Designing a nanobody against a putative zinc-finger protein

The surface that our binder covers is mostly helical, with charged side chains set among a few hydrophobic ones. It belongs to a putative zinc-finger domain-containing protein from Actinomycetota, and our sequence may be just one domain of that protein.

Target sequence: MTSFADDPCAKCEELLQPFLDRELNDAERVEAEAHLSLCSYCRKRYRFEEHLRRFVRQAVVEEMAPELKARLAALRTPLF

Starting nanobody: QVQLQESGGGLVQAGGSLRLSCAASGTDFDIDTMGWYRQAPGKERELVAGITFVGITNYADSVKGRFTISRDNAKNTVYLQMNSLKPEDTAVYYCAVADIGDYGDEDGVLYWGQGTQVTVSS

Numbering runs sequentially along each chain, without an antibody scheme. The target's site comprises F19, L20, R29, V30, E33, A34, L36, S37, R43, R47, E50, H51 and R54 in helices, and R22 in a loop. Each step mutates the binder's loops (CDR1, CDR2 or CDR3) in the best design so far, which we call the template. All structures and mutation effects here come from computer prediction, and none is measured.

Step 1. Q: The starting nanobody has no reliable pose, so its contacts are unknown. Is D102->L + D107->G, in CDR3, predicted to harm or help the complex? A: Neither; it is roughly neutral, and the template stays. Removing these negative charges leaves the pose unsettled.

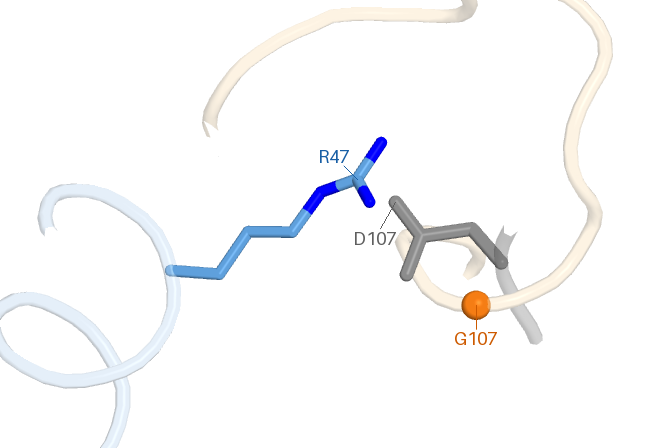
Binder D107->G near target R47, with the old side chain gray, the new one orange and target residues blue. The close-ups each come from a single predicted structure, whose polar contacts are dashed; only those that persist from model to model count as bonds in the text.

Step 2. Q: What is the predicted binding consequence of G101->I + L110->Y, at CDR3 positions with no known contacts? A: Decline. Both side chains grow, but without a dependable pose we cannot trace the cause.

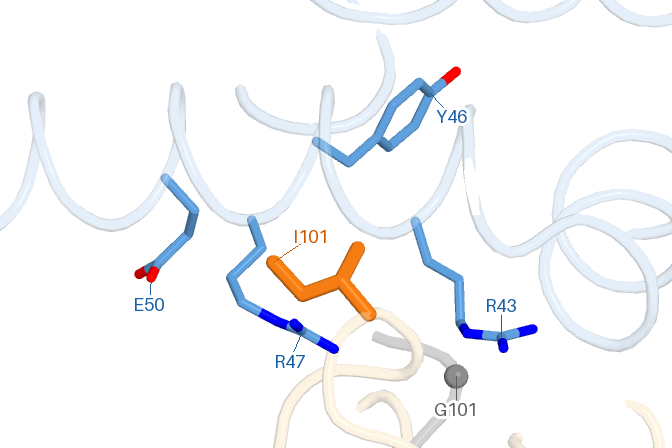
Binder G101->I near target R43, Y46, R47 and E50, with the old binder laid onto the new pose.

Step 3. Q: Does D107->E + L110->W, again with no known contacts to lose, leave predicted binding better or worse than the template's? A: Worse. The longer acid and the large ring yield no trustworthy pose, so the reason stays open.

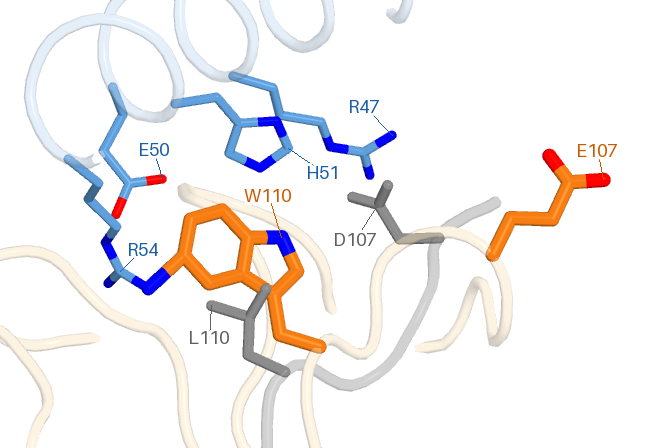
Binder D107->E + L110->W near target R47, E50, H51 and R54.

Step 4. Q: Is I100->W + Y103->D, at CDR3 positions whose partners are also unknown, expected to be harmful or helpful? A: Harmful. The binder still cannot be placed with confidence, and no contacts explain the result.

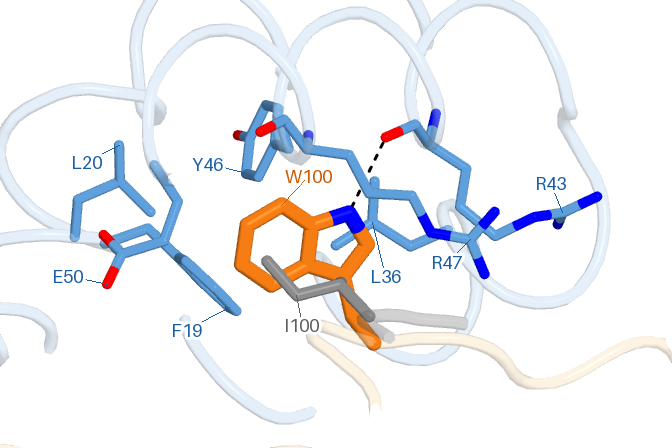
Binder I100->W with target residues including F19, L20, Y46 and R47.

Step 5. Q: What word describes the predicted effect of V54->S + L110->D, at CDR2 and CDR3 positions with no known contacts? A: Improvement, and a large one; this becomes the template. A pose emerges in which binder S54 rests against target V30 and hydrogen-bonds to target E33 through side chain and backbone. Binder D110 forms a salt bridge with target R54. Polar groups probably suit these charged partners better than hydrophobic ones do, though we cannot divide the credit between the mutations.

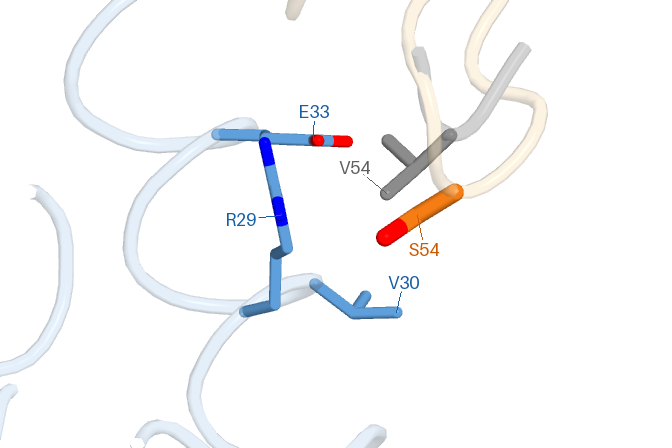
Binder V54->S near target R29, V30 and E33.

Step 6. Q: Binder D30 in CDR1 forms salt bridges with target R22 and R29, while T52 in CDR2 hydrogen-bonds to target E33. Does D30->S + T52->I leave predicted binding better or worse? A: Far worse. The pose becomes uncertain, plausibly because serine lacks the charge for the arginines and isoleucine lacks the hydroxyl for the glutamate.

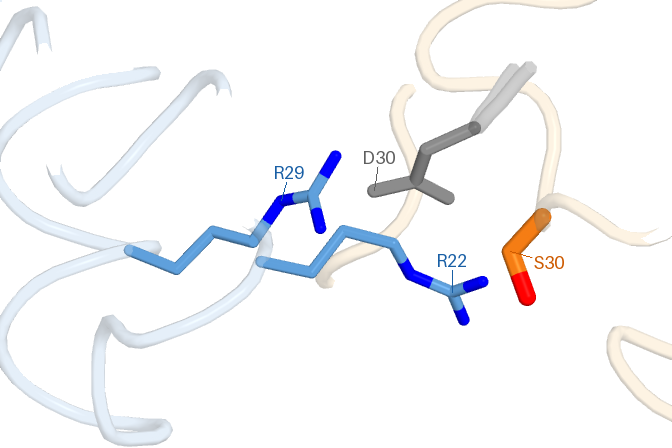
Binder D30->S near target R22 and R29, laid onto the earlier design's pose.

Step 7. Q: In CDR3, G101 makes a backbone hydrogen bond to target R47, which binder G108 only brushes. Is G101->N + G108->A predicted to harm or help? A: Harm. Binder A108 lies against target R47 and binder D99 against target E50, while the new asparagine grazes target E33, L36, S37 and R43. However, binder D102 loses its backbone bond to target R47, and binder Y103 leaves target L36 and R43. The loop may need glycine's flexibility at one or both positions.

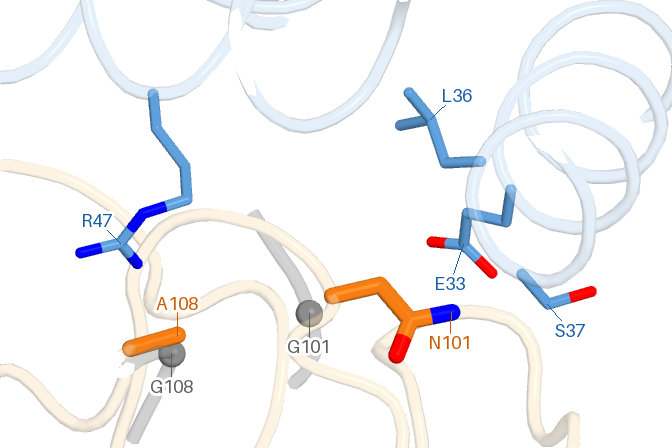
Binder G101->N + G108->A near target E33, L36, S37 and R47.

Step 8. Q: Binder F29 in CDR1 sits against target E50 and R57, and binder G108 skims target R47. What does F29->L + G108->T bring to predicted binding? A: Decline. Binder T108 meets target R47, and binder I31 and D99 gain contacts, but the leucine finds no steady partner. Binder D32 also loses target F19 and its salt bridge to target R29, although it escapes the like charge of target E33. The losses apparently outweigh the gains.

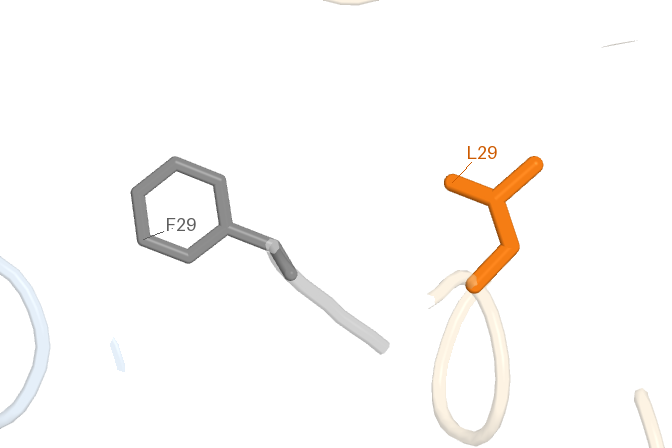
Binder F29->L, with the old binder laid onto the new pose and no target residue close enough to draw.

Step 9. Q: Binder I31 in CDR1 lightly touches target R29, and F53 in CDR2 leans on the same arginine. Is modelled binding better or worse with I31->K + F53->D? A: Much worse. No reliable pose remains. Lysine may be repelled by the arginine, and aspartate gives up the ring's broad contact surface.

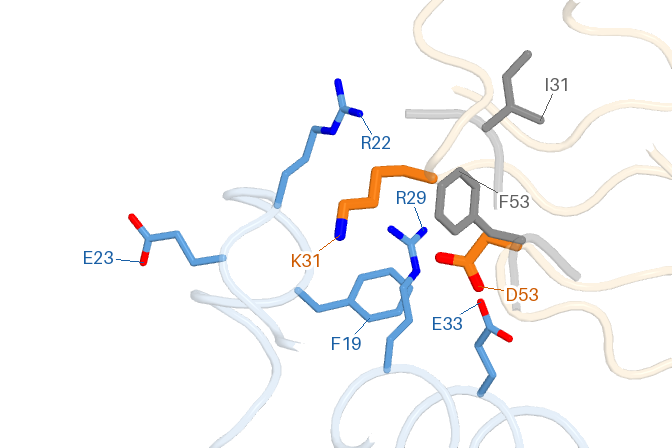
Binder I31->K + F53->D near target F19, R22, R29 and E33, laid onto the earlier design's pose.

Step 10. Q: In CDR3, I100 lies against target Y46, R47 and E50, and binder Y103 against target L36, S37 and R43. Is I100->P + Y103->L harmful or helpful to the predicted complex? A: Very helpful, and both mutations join the template. The pose shifts, placing binder P100 on target F19 and binder L103 on target S37. Binder I31 now meets target F19 and R22, and binder S54 gains a hydrogen bond to target R29. Binder D32 gives up target F19 and R29 but also leaves the repulsive target E33. Proline may stiffen the loop while the smaller leucine lets it reseat, but neither is tested alone.

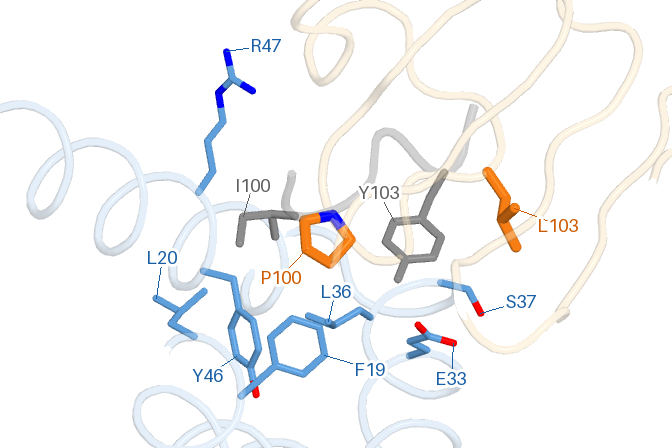
Binder I100->P + Y103->L with target residues including F19, L36, S37 and R47.

Step 11. Q: Binder I56 in CDR2 covers target E33 and A34, while Y111 in CDR3 just reaches target R54. Which word sums up the predicted effect of I56->Y + Y111->H? A: Decline, a steep one. The new tyrosine sits on target S37, and the histidine stays marginal. Binder D102 gains target R43, but binder L103, S54 and D110 lose their links to target S37, R29 and R47, respectively. The bulkier Y56 may displace its neighbors on the binder.

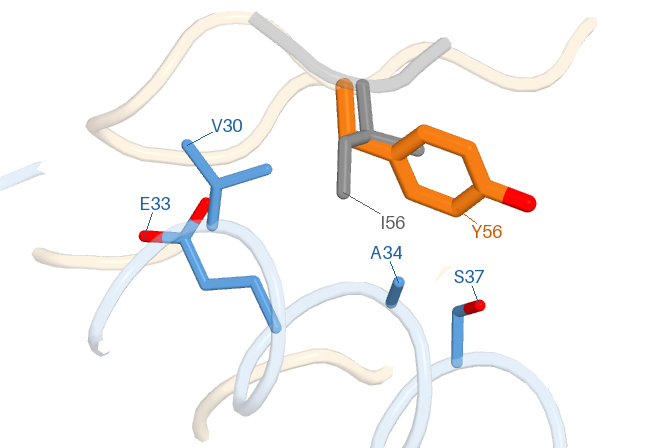
Binder I56->Y near target V30, E33, A34 and S37.

Step 12. Q: Binder D102 and Y111 make only glancing contact with target R43 and R54, respectively. Does D102->R + Y111->F leave expected binding better or worse than the template's? A: Far worse. The binder has no dependable placement. A positive charge beside target R43 is a plausible cause, although the missing tyrosine hydroxyl may also matter.

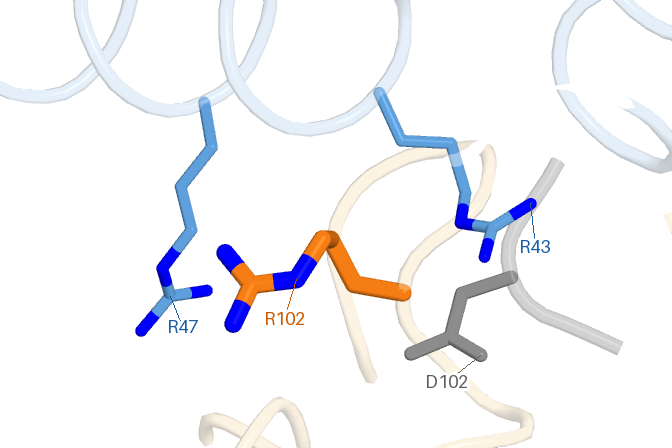
Binder D102->R near target R43 and R47, laid onto the earlier design's pose.

Step 13. Q: Binder G108 now makes a backbone hydrogen bond to target R47, and binder Y111 grazes target R54. Is G108->S + Y111->Q computed to be harmful or helpful? A: Very harmful. The serine only brushes target R47, and the glutamine has no stable contact. Binder D102 gains target R43, while binder D28 approaches the like charge of target E50. The lost backbone bond and the new repulsion could both contribute.

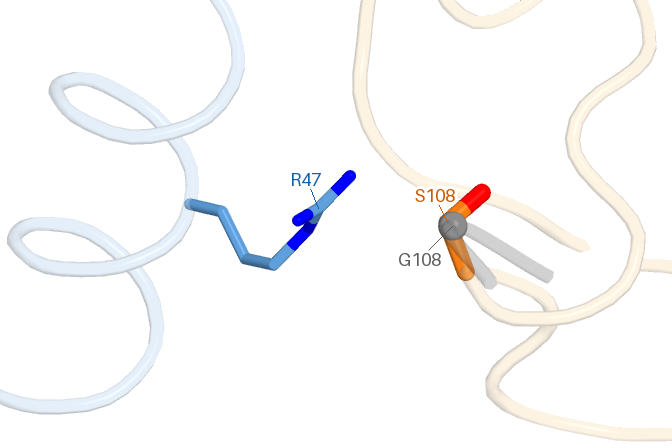
Binder G108->S near target R47.

Step 14. Q: Binder D30 forms a salt bridge with target R22, and binder S54 hydrogen-bonds to target R29 and E33. What is the predicted consequence of D30->M + S54->A? A: Decline, by a wide margin. Methionine touches target R22 without pairing charges, and binder I31 loses that arginine. Alanine rests on target R29 and keeps the backbone bond to target E33, but has no hydroxyl. Simple contact seems a poor substitute for these polar bonds.

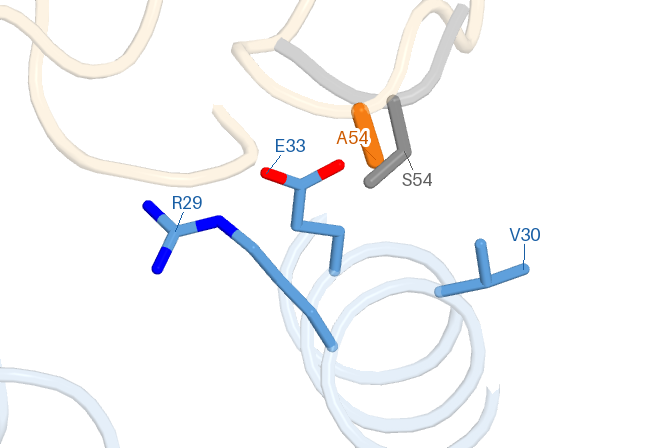
Binder S54->A near target R29, V30 and E33.

Step 15. Q: Binder I31 nestles against target F19 and R22, while binder S54 bridges target R29 and E33. Is predicted binding better or worse after I31->D + S54->R? A: Much worse. The pose is no longer reliable. Aspartate is probably a poor partner for the target's phenylalanine, and arginine may be too long for the serine's space.

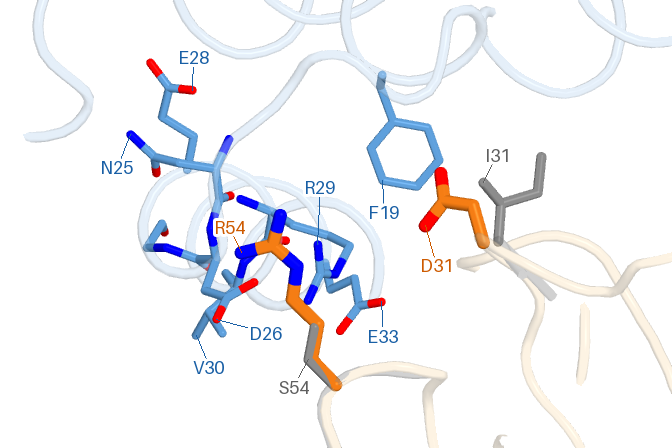
Binder I31->D + S54->R near target F19, R29, V30 and E33, laid onto the earlier design's pose.

Step 16. Q: Binder F53 lies against target R29, and binder G108 has its backbone bond to target R47. Is F53->A + G108->V expected to harm or help? A: Harm. Alanine gains a backbone bond to target E33, but valine hardly reaches target R47, and binder S54 loses its bond to target R29. Binder D28 pairs with target R22 and R54 while nearing the like-charged target E50. New salt bridges apparently do not repay these losses.

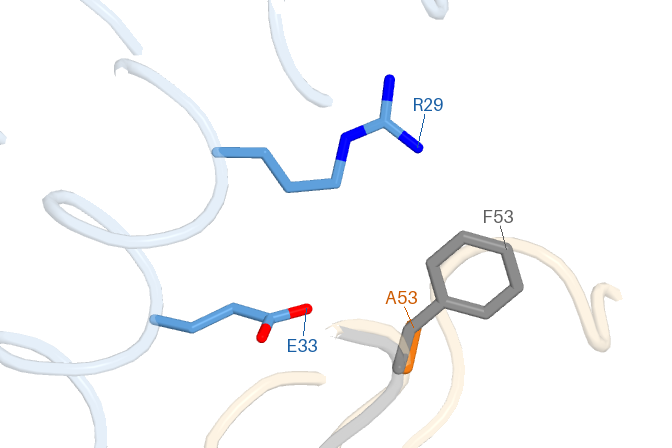
Binder F53->A near target R29 and E33.

Step 17. Q: Binder I31 contacts target F19 and R22, and binder F53 contacts target R29. What word captures the modelled effect of I31->M + F53->H? A: Decline, and a large one. Methionine keeps the same partners, but histidine only skims target R29 and E33, and binder S54 loses its bond to target R29. Weaker support for that arginine may matter, though the contacts do not fully explain so large a drop.

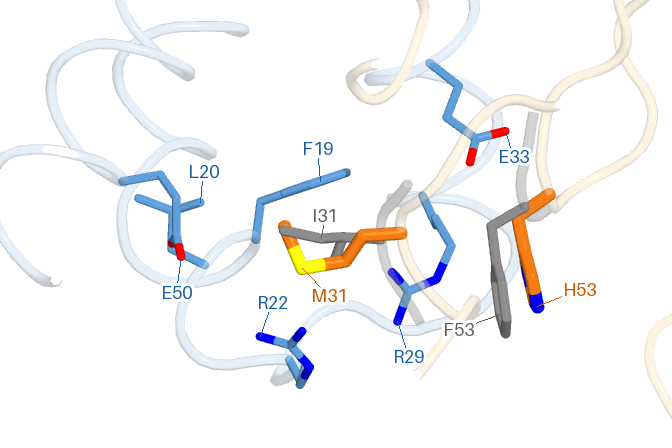
Binder I31->M + F53->H with target residues including F19, R22, R29 and E33.

Step 18. Q: Binder I56 rests on target E33 and A34, while binder G101 lightly touches target E33, L36, S37 and R43. Does I56->K + G101->M leave predicted binding better or worse? A: Far worse. No convincing pose survives. Methionine may not fit where glycine approaches the target, and lysine may pack less neatly than isoleucine.

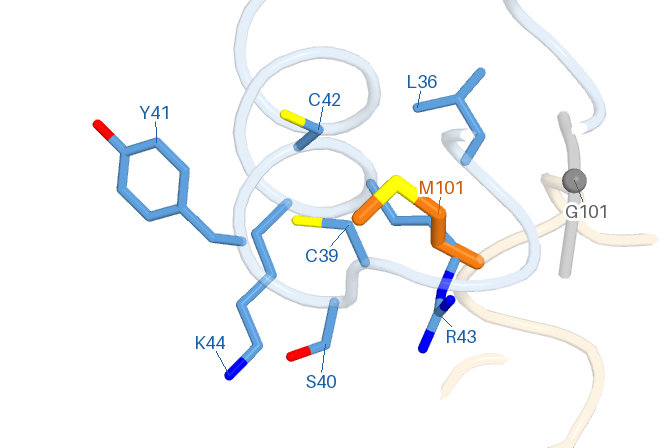
Binder G101->M near target L36, S40 and R43, laid onto the earlier design's pose.

The best design overall is the template from step 10, carrying V54->S + I100->P + Y103->L + L110->D. Its predicted binding is far better than the start's, with moderate confidence in the modelled interface.

Final sequence: QVQLQESGGGLVQAGGSLRLSCAASGTDFDIDTMGWYRQAPGKERELVAGITFSGITNYADSVKGRFTISRDNAKNTVYLQMNSLKPEDTAVYYCAVADPGDLGDEDGVDYWGQGTQVTVSS

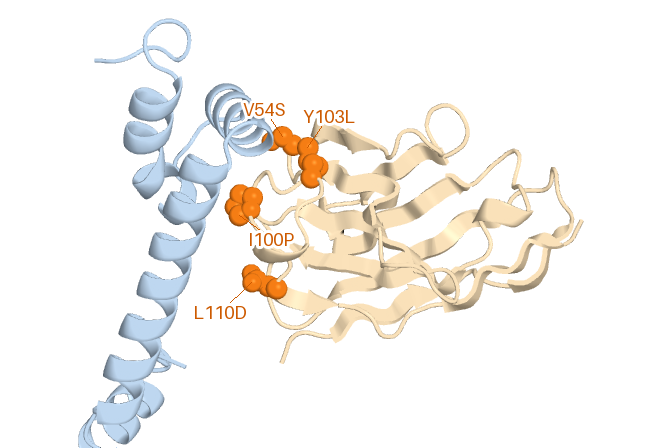
The whole final complex, with the target pale blue, the binder pale orange and side chains that differ from the start as orange spheres.

So what does this target want from a binder? The predictions favor acids facing its arginines: binder D30 at target R22, binder D99 at target R47, and binder D110 at target R47 and R54. They favor small hydroxyl side chains in CDR2, where binder T52 and S54 hydrogen-bond to target E33 and the serine also reaches target R29.

Around these bonds, they favor hydrophobic side chains of fitting size: binder I31 and P100 on target F19, binder F53 on target R29, binder I56 on target E33 and A34, and binder L103 on target S37. Because the mutations come in pairs, each single-position preference remains an inference.

The predictions disfavor designs that replace binder G101 or G108, and also those that replace binder Y111, despite its slight contact. They also argue against aromatic rings at binder position 110, charges at binder positions 31, 53 and 56, arginine at binder positions 54 and 102, and trading the polar bonds of binder D30, T52 or S54 for packing alone.